The target is the ribonuclease VapC from an unclassified Elusimicrobiota bacterium: MRLFVDTGALTALNAPRDPYHARAVEFLRSLPAGTSLTTNNLVFAETVTLMAARYGQDAAVRFADGFLASRLWSVVHYADEALERAAVSTMRRFRDKELSFTDAAVIATVKAEDLDGVFGFDEDFARCGLKLYPLP

The starting binder is a nanobody: QVKLQESGGGLVQPGESLTLSCAVSVRLSRILIAGWYRQAPGKQREMVASILFLGVTNYLDSVKGRFTVSRDNTKNTVKLQMNSLKPEDTAIYYCNALVQDKGVVENYWGQGTQVTVSS

The two are predicted to dock like this:
């Protein structure tokens, strides 16, 4: 199984009091052997920004340092102009939804790379036709 | 191949403490989640404690406040400190790690170490 890790999953895993924390941890434990996890620099930046807003600058820097040191994301996709254009096109197609630019980039990446789905908790991914994990 | 080797089990009296160690053959920075499971005779294996890659810990309710899971990156080990041991903590304790290599995850298990708390 090949999954894109979204901001919601990283936030949930890093914050024990997040309402999705237990579900995120349980999902990691249930991953089939050979599962591929990837993310991108837009998700990283959004997560750091969110951590700063919710828990302050020091918490955000600790998260960022830990994430970069973990080696868990041995290949982080770096968004380029082609992905940026695809993300804007995605926002235009789903304008009845309140997608962030990062969400639109995730959708575009999952489709372009033919990934199996998204690890996260934003139901807008499911409404846009992606498989959202963990399953309800 | 990743290898996990538990140590530190034994026979103790109620109220005593034990420290379990799990030696890991790869850098701990490759571990997404590590932890300890236990299985008592006639019971299902249950998660006791876990530690995620950013240091967040989770515990079985019945061991909260008595057990502490930690990582020692210098010795490349995952530890379980078990305080105030009770007869119901008697079980085989297993180390488990979800290890990532180039984005692909694999589960690994140790052989187990016996912990016996006399009644």
């Amino acid at each position: 199984m090949r999954l894109f890790v979204d901001t919601g999953a990283l936030t949930a895993l890093n914050a024990p009091r997040d309402p999705y924390h237990a579900r995120a941890v349980e999902f990691l434990r249930s991953l089939p052997a050979g599962t591929s996890l990837t993310t991108n620099n837009l998700v990283f930046a959004e997560t750091v920004t969110l951590m700063a807003a919710r828990y302050g600058q020091d918490a955000a820097v600790r998260f960022a340092d830990g994430f970069l040191a973990s080696r868990l994301w041995s290949v982080v996709h770096y968004a380029d102009e082609a992905l940026e254009r695809a993300a804007v096109s995605t926002m235009r197609r789903f304008r009845d939804k309140e997608l962030s630019f990062t969400d639109a980039a995730v959708i575009a990446t999952v489709k372009a790379e033919d990934l199996d789905g998204v690890f996260g908790f934003d139901e807008d991914f499911a409404r846009c036709g992606l498989k959202l994990y963990p399953l309800p | 191949q990743v290898k996990l080797q538990e140590s530190g089990g034994g026979l103790v009296q109620p109220g005593e403490s034990l420290t379990l160690s799990c030696a890991v053959s790869v850098r701990l920075s490759r571990i997404l989640i590590a932890g300890w499971y236990r299985q008592a005779p006639g019971k299902q294996r249950e998660m006791v404690a876990s530690i995620l890659f950013l240091g967040v810990t989770n515990y079985l309710d019945s061991v909260k406040g008595r057990f502490t899971v930690s990582r020692d990156n210098t010795k490349n080990t995952v530890k379980l400190q078990m305080n105030s041991l009770k007869p119901e903590d008697t079980a085989i304790y297993y180390c488990n790690a979800l290890v990532q290599d180039k984005g692909v995850v694999e589960n690994y298990w140790g052989q187990g170490t016996q912990v016996t708390v006399s009644s």

The site is a largely hydrophobic stretch of helices, strands and loops. The binder's CDR1 sits by target Leu28 and Leu72, CDR2 spans Leu13, Asn14, His21 and Phe63, and CDR3 pairs its backbone with the strand from Gly34 to Leu37. Numbering is sequential along each chain, not an antibody scheme.

All structures and changes in binding here are computed, and none is confirmed by measurement. Each variant mutates the parent, meaning the best design so far.

## Position 30

What does R30S do in CDR1? The modelled interface is essentially unchanged. Arginine only grazes target Leu72, and serine is similarly peripheral, so this side chain probably contributes little. The parent stays.

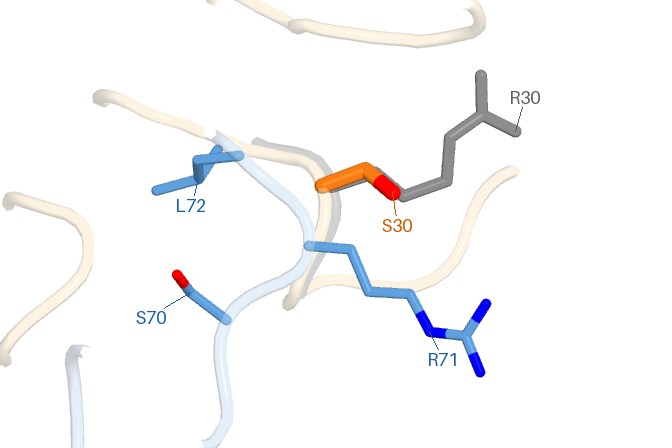
R30S beside target Ser70, Arg71 and Leu72, with the old side chain gray, the new one orange and the target blue. Each close-up shows one of several predicted models, with close polar atoms joined by dashes; some don't hold up in repeat predictions, and the text doesn't count them.

## Position 52

How does L52Y fare in CDR2? The predicted effect is negative, and the mutation is dropped. Leucine packs against target Leu13 and Val25, while tyrosine trades Val25 for Asn14. The ring may fit this hydrophobic spot less well.

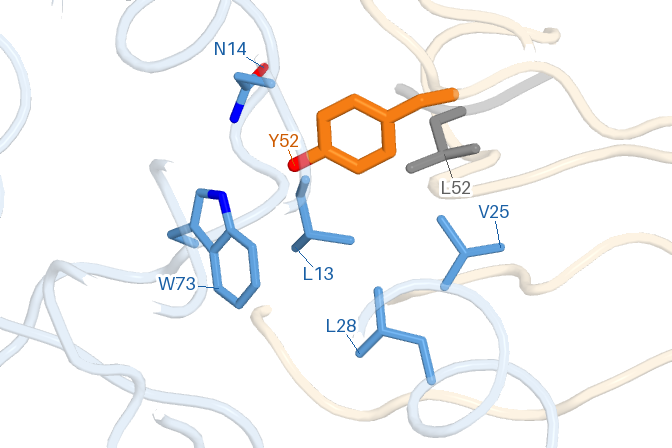
L52Y with target Leu13, Asn14 and Val25.

## Positions 98 and 103

What about L98V and G103H, both in CDR3? The predicted effect is neutral, so neither is kept. Residue 98 shifts from target Leu28 to Arg29. Histidine loses glycine's backbone hydrogen bond to target Leu37 and only brushes Ser36 and Ser74.

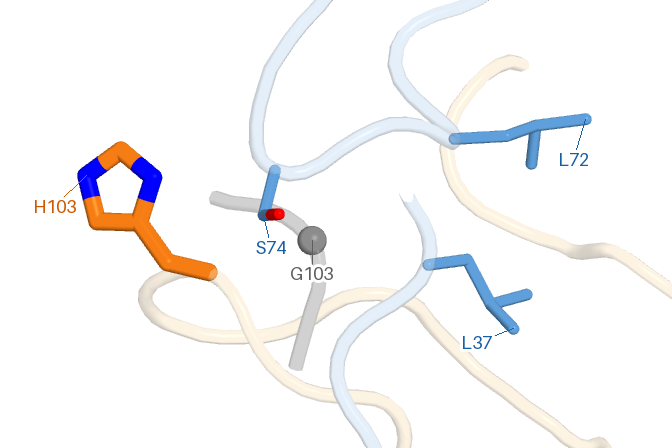
G103H with target Leu37, Leu72 and Ser74.

## Positions 31 and 52

Does I31V with L52F help? The modelled interface deteriorates, and the parent stands. Residue 31 stays at the fringe of target Leu72, while phenylalanine, like tyrosine, leaves Val25 for Asn14. That repetition suggests ring shape is the trouble at 52, more than a hydroxyl.

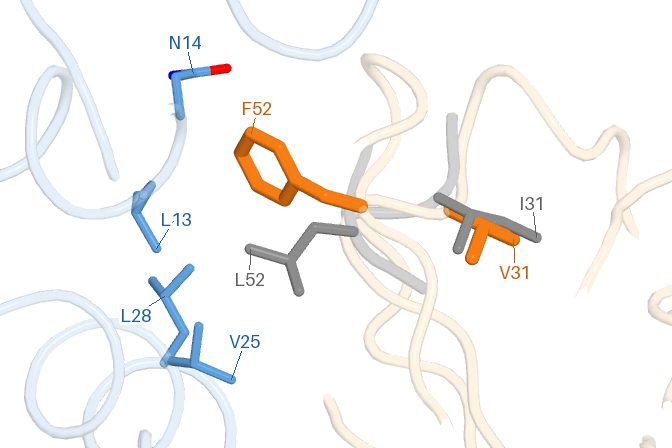
L52F, from the variant with I31V, near target Leu13, Asn14 and Val25.

## Positions 33 and 100

What happens with I33E and Q100G? The modelled interface holds level, and both are set aside. Glutamate turns a glancing contact with target Arg29 into a salt bridge, but glycine gives up glutamine's packing and hydrogen bond with Leu72. Gain and loss may cancel.

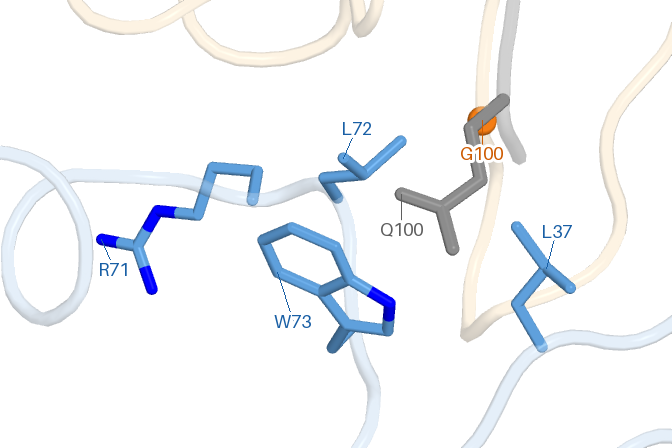
Q100G with target Leu37, Arg71, Leu72 and Trp73.

## Position 53

What comes of F53W in CDR2? The modelled interface improves, and this variant becomes the parent. Phenylalanine rests on target Leu72 alone, whereas tryptophan also reaches Leu13 and Trp73. Its larger ring system probably covers more of this hydrophobic surface.

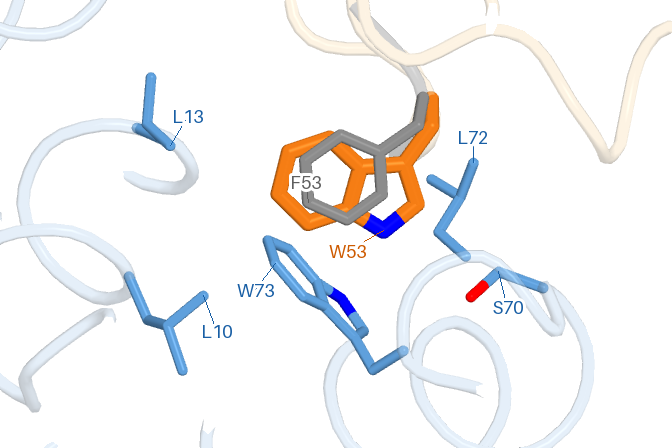
F53W with target Leu13, Leu72 and Trp73.

## Positions 54 and 104

How do L54Q and V104Y fare together? Their predicted effect is negative, so neither stays. Glutamine hydrogen-bonds to target Asn14 and the Leu13 backbone but abandons leucine's packing on Phe63 and Gly66. Tyrosine adds contact with target Ser36, while its CDR3 neighbors lose contacts with Leu37. Either mutation could be responsible.

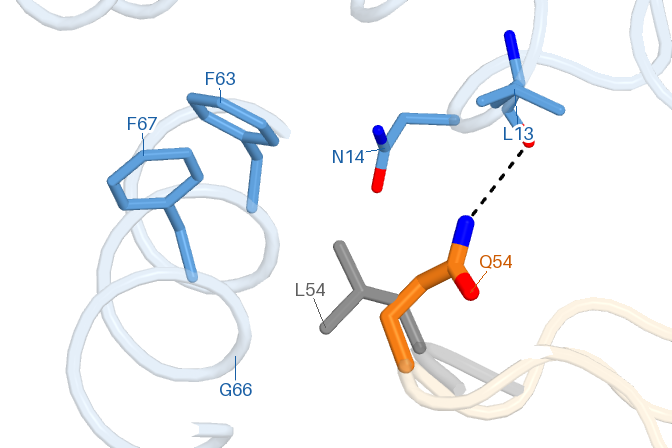
L54Q with target Leu13, Asn14, Phe63 and Gly66.

## Position 33

What does I33T do in CDR1? The modelled interface deteriorates, and isoleucine remains. In this parent it packs against target Arg29, whereas threonine makes no lasting contact. The smaller, more polar side chain may leave the space underfilled.

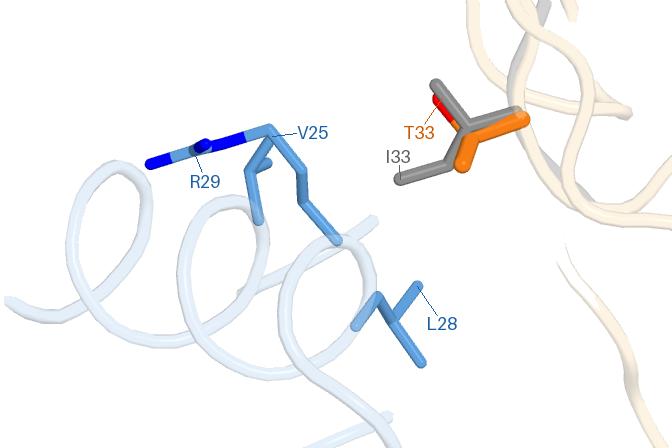
I33T with target Val25, Leu28 and Arg29.

## Positions 58 and 100

And N58D with Q100L? The predicted effect is positive, and both join the parent. Aspartate keeps asparagine's hydrogen bond to target His21 and adds packing there. Leucine gives up hydrogen bonds to the backbone of target Arg71 and Leu72, but nestles against Leu37, Leu72 and Trp73, plausible company for a nonpolar side chain. The credit cannot be divided.

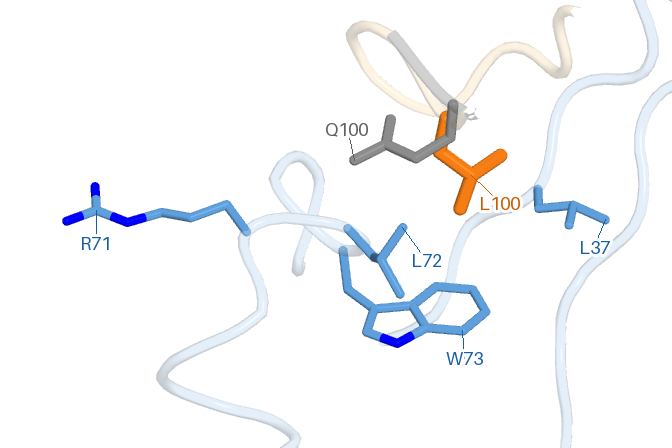
Q100L with target Leu37, Arg71, Leu72 and Trp73.

## Positions 53 and 98

Where do W53Y and L98V lead? The modelled interface deteriorates sharply, and both are discarded. Tyrosine keeps target Leu72 and gains Ser70, but loses Leu13 and swaps packing on Trp73 for a hydrogen bond. Valine settles against target Arg29. Since L98V appeared in a neutral variant earlier, losing tryptophan is the likelier cause, though this pair cannot prove it.

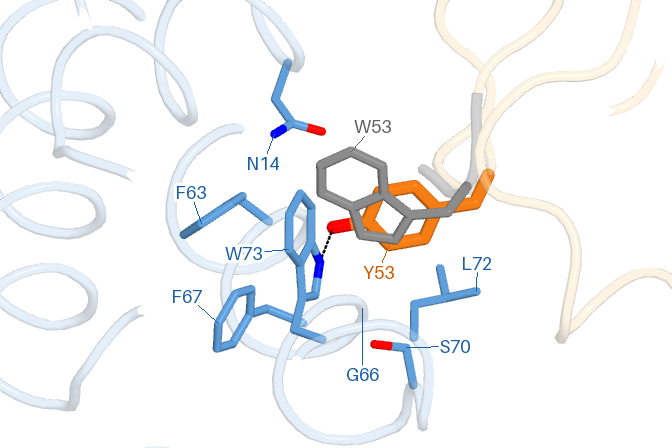
W53Y with target Ser70, Leu72 and Trp73.

## Positions 54 and 103

What is the effect of L54N with G103T? It is predicted to be negative, leaving the parent in place. Threonine preserves the backbone bond to target Leu37, hydrogen-bonds to Ser36 and packs on Val75. Asparagine, like glutamine, exchanges target Phe63 and Gly66 for a hydrogen bond to Asn14, which may again be a poor trade.

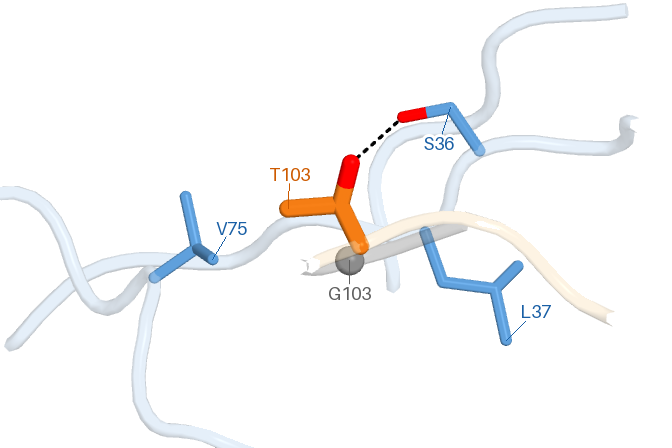
G103T with target Ser36, Leu37 and Val75.

## Positions 50 and 54

Do S50N and L54I suit CDR2? The modelled interface deteriorates, so both are dropped. Residue 50 makes only light contact near target Arg29 either way. Isoleucine retains Phe63 and Gly66 and adds Asn14, while binder Tyr37 replaces Met47 against Arg29. These contacts offer no clear explanation.

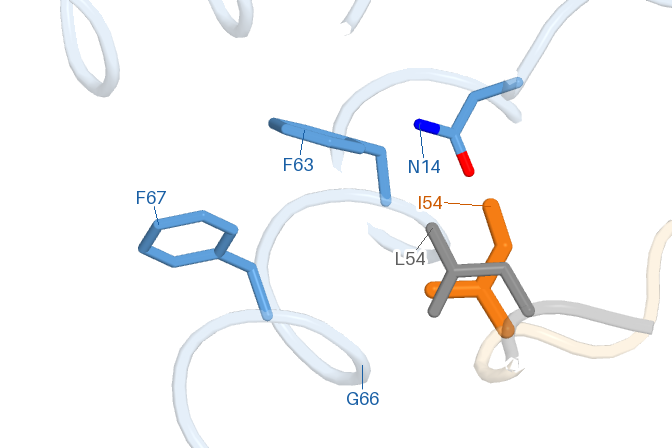
L54I with target Asn14, Phe63 and Gly66.

## Positions 29 and 33

How does CDR1 take S29D and I33L? The modelled interface improves, and both are carried forward. Serine only skims the target's Ser70 and Leu72, whereas aspartate packs against Arg71, whose positive charge may favor it. Leucine sits more loosely by target Arg29 than isoleucine does, and binder Trp53 gains contact with Asn14. Neither mutation is tested alone.

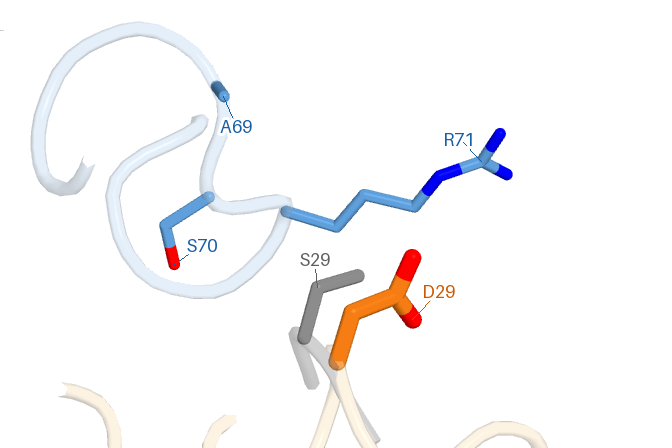
S29D with target Ala69, Ser70 and Arg71.

## Positions 32 and 98

What follows from L32Y and L98Y? The predicted effect is strongly negative, and neither is kept. Tyr32 retains leucine's packing on target Leu28 and Leu72 and hydrogen-bonds to the Leu28 backbone. Tyr98 goes from grazing Leu28 to packing and hydrogen-bonding with target Arg29. The added contacts do not explain the decline, though the bulky rings may crowd the interface.

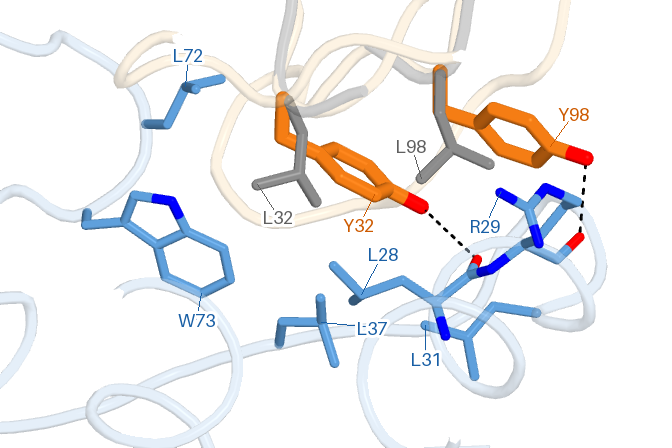
L32Y and L98Y with target Leu28, Arg29 and Leu72.

## Positions 32 and 98 again

What about L32V with L98F? The modelled interface deteriorates, and the parent stays. Valine keeps leucine's partners, target Leu28 and Leu72, while phenylalanine moves onto Arg29. A ring at 98 is common to this variant and the previous one and may fit poorly, but residue 32 changes in both too.

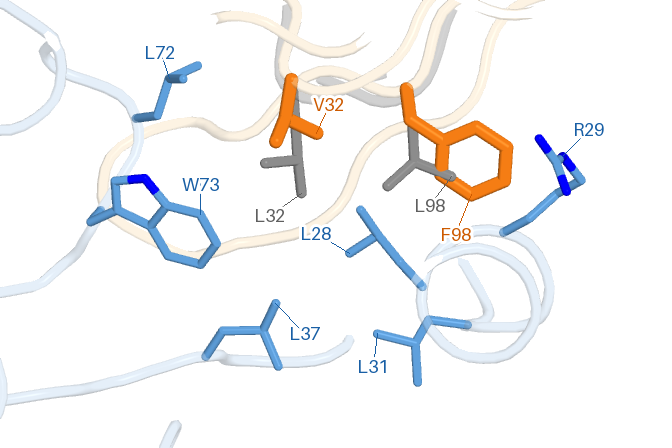
L32V and L98F with target Leu28, Arg29 and Leu72.

## Positions 54 and 58

How do L54V and D58S turn out? Their predicted effect is large and negative, so both are left behind. Valine touches target Asn14 and Gly66 but no longer Phe63. Serine keeps the hydrogen bond to target His21 without aspartate's packing. Shortening both side chains probably loosens the fit of CDR2.

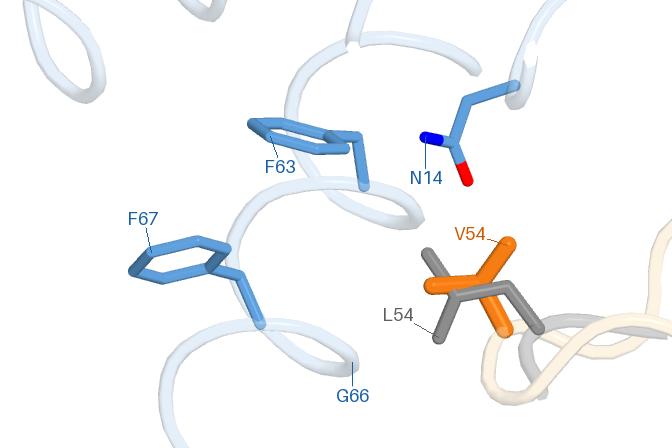
L54V with target Asn14, Phe63 and Gly66.

## What the target wants

The best design carries S29D, I33L, F53W, N58D and Q100L, and its modelled interface is confidently predicted and much improved over the start: QVKLQESGGGLVQPGESLTLSCAVSVRLDRILLAGWYRQAPGKQREMVASILWLGVTDYLDSVKGRFTVSRDNTKNTVKLQMNSLKPEDTAIYYCNALVLDKGVVENYWGQGTQVTVSS

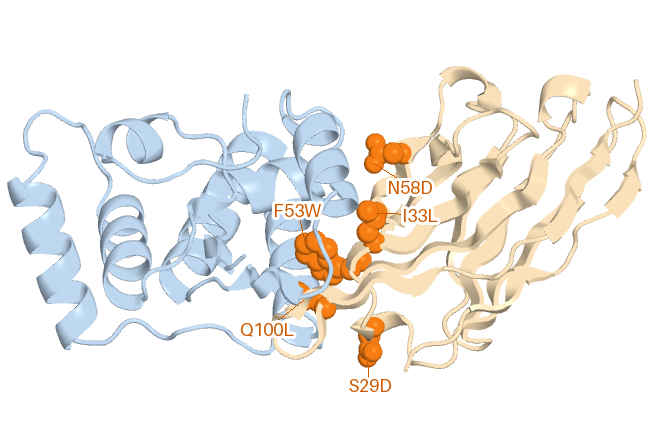
The final complex, with the target pale blue, the binder pale orange and side chains that differ from the start as orange spheres.

The predictions favor a hydrophobic center, with binder Trp53 and Leu100 against target Leu72 and Trp73. Tryptophan at 53 is the only gain traced to a single mutation. Leucine is favored at 52 against target Leu13, at 54 against Phe63 and Gly66, and at 32 against Leu28 and Leu72, although replacements at 54 and 32 always come paired with other mutations.

Around that center, the favored design has aspartate at 58 by target His21 and at 29 by Arg71, and leucine at 33, each adopted as part of a pair. Binder Gly103 and Val105 pair their backbones with the target strand from Gly34 to Leu37.

The predictions argue against rings at 52, threonine at 33 and, less certainly, rings at 98, tyrosine at 53 and polar or beta-branched residues at 54. On this surface, a new hydrogen bond seems a poor substitute for well-fitted hydrophobic packing.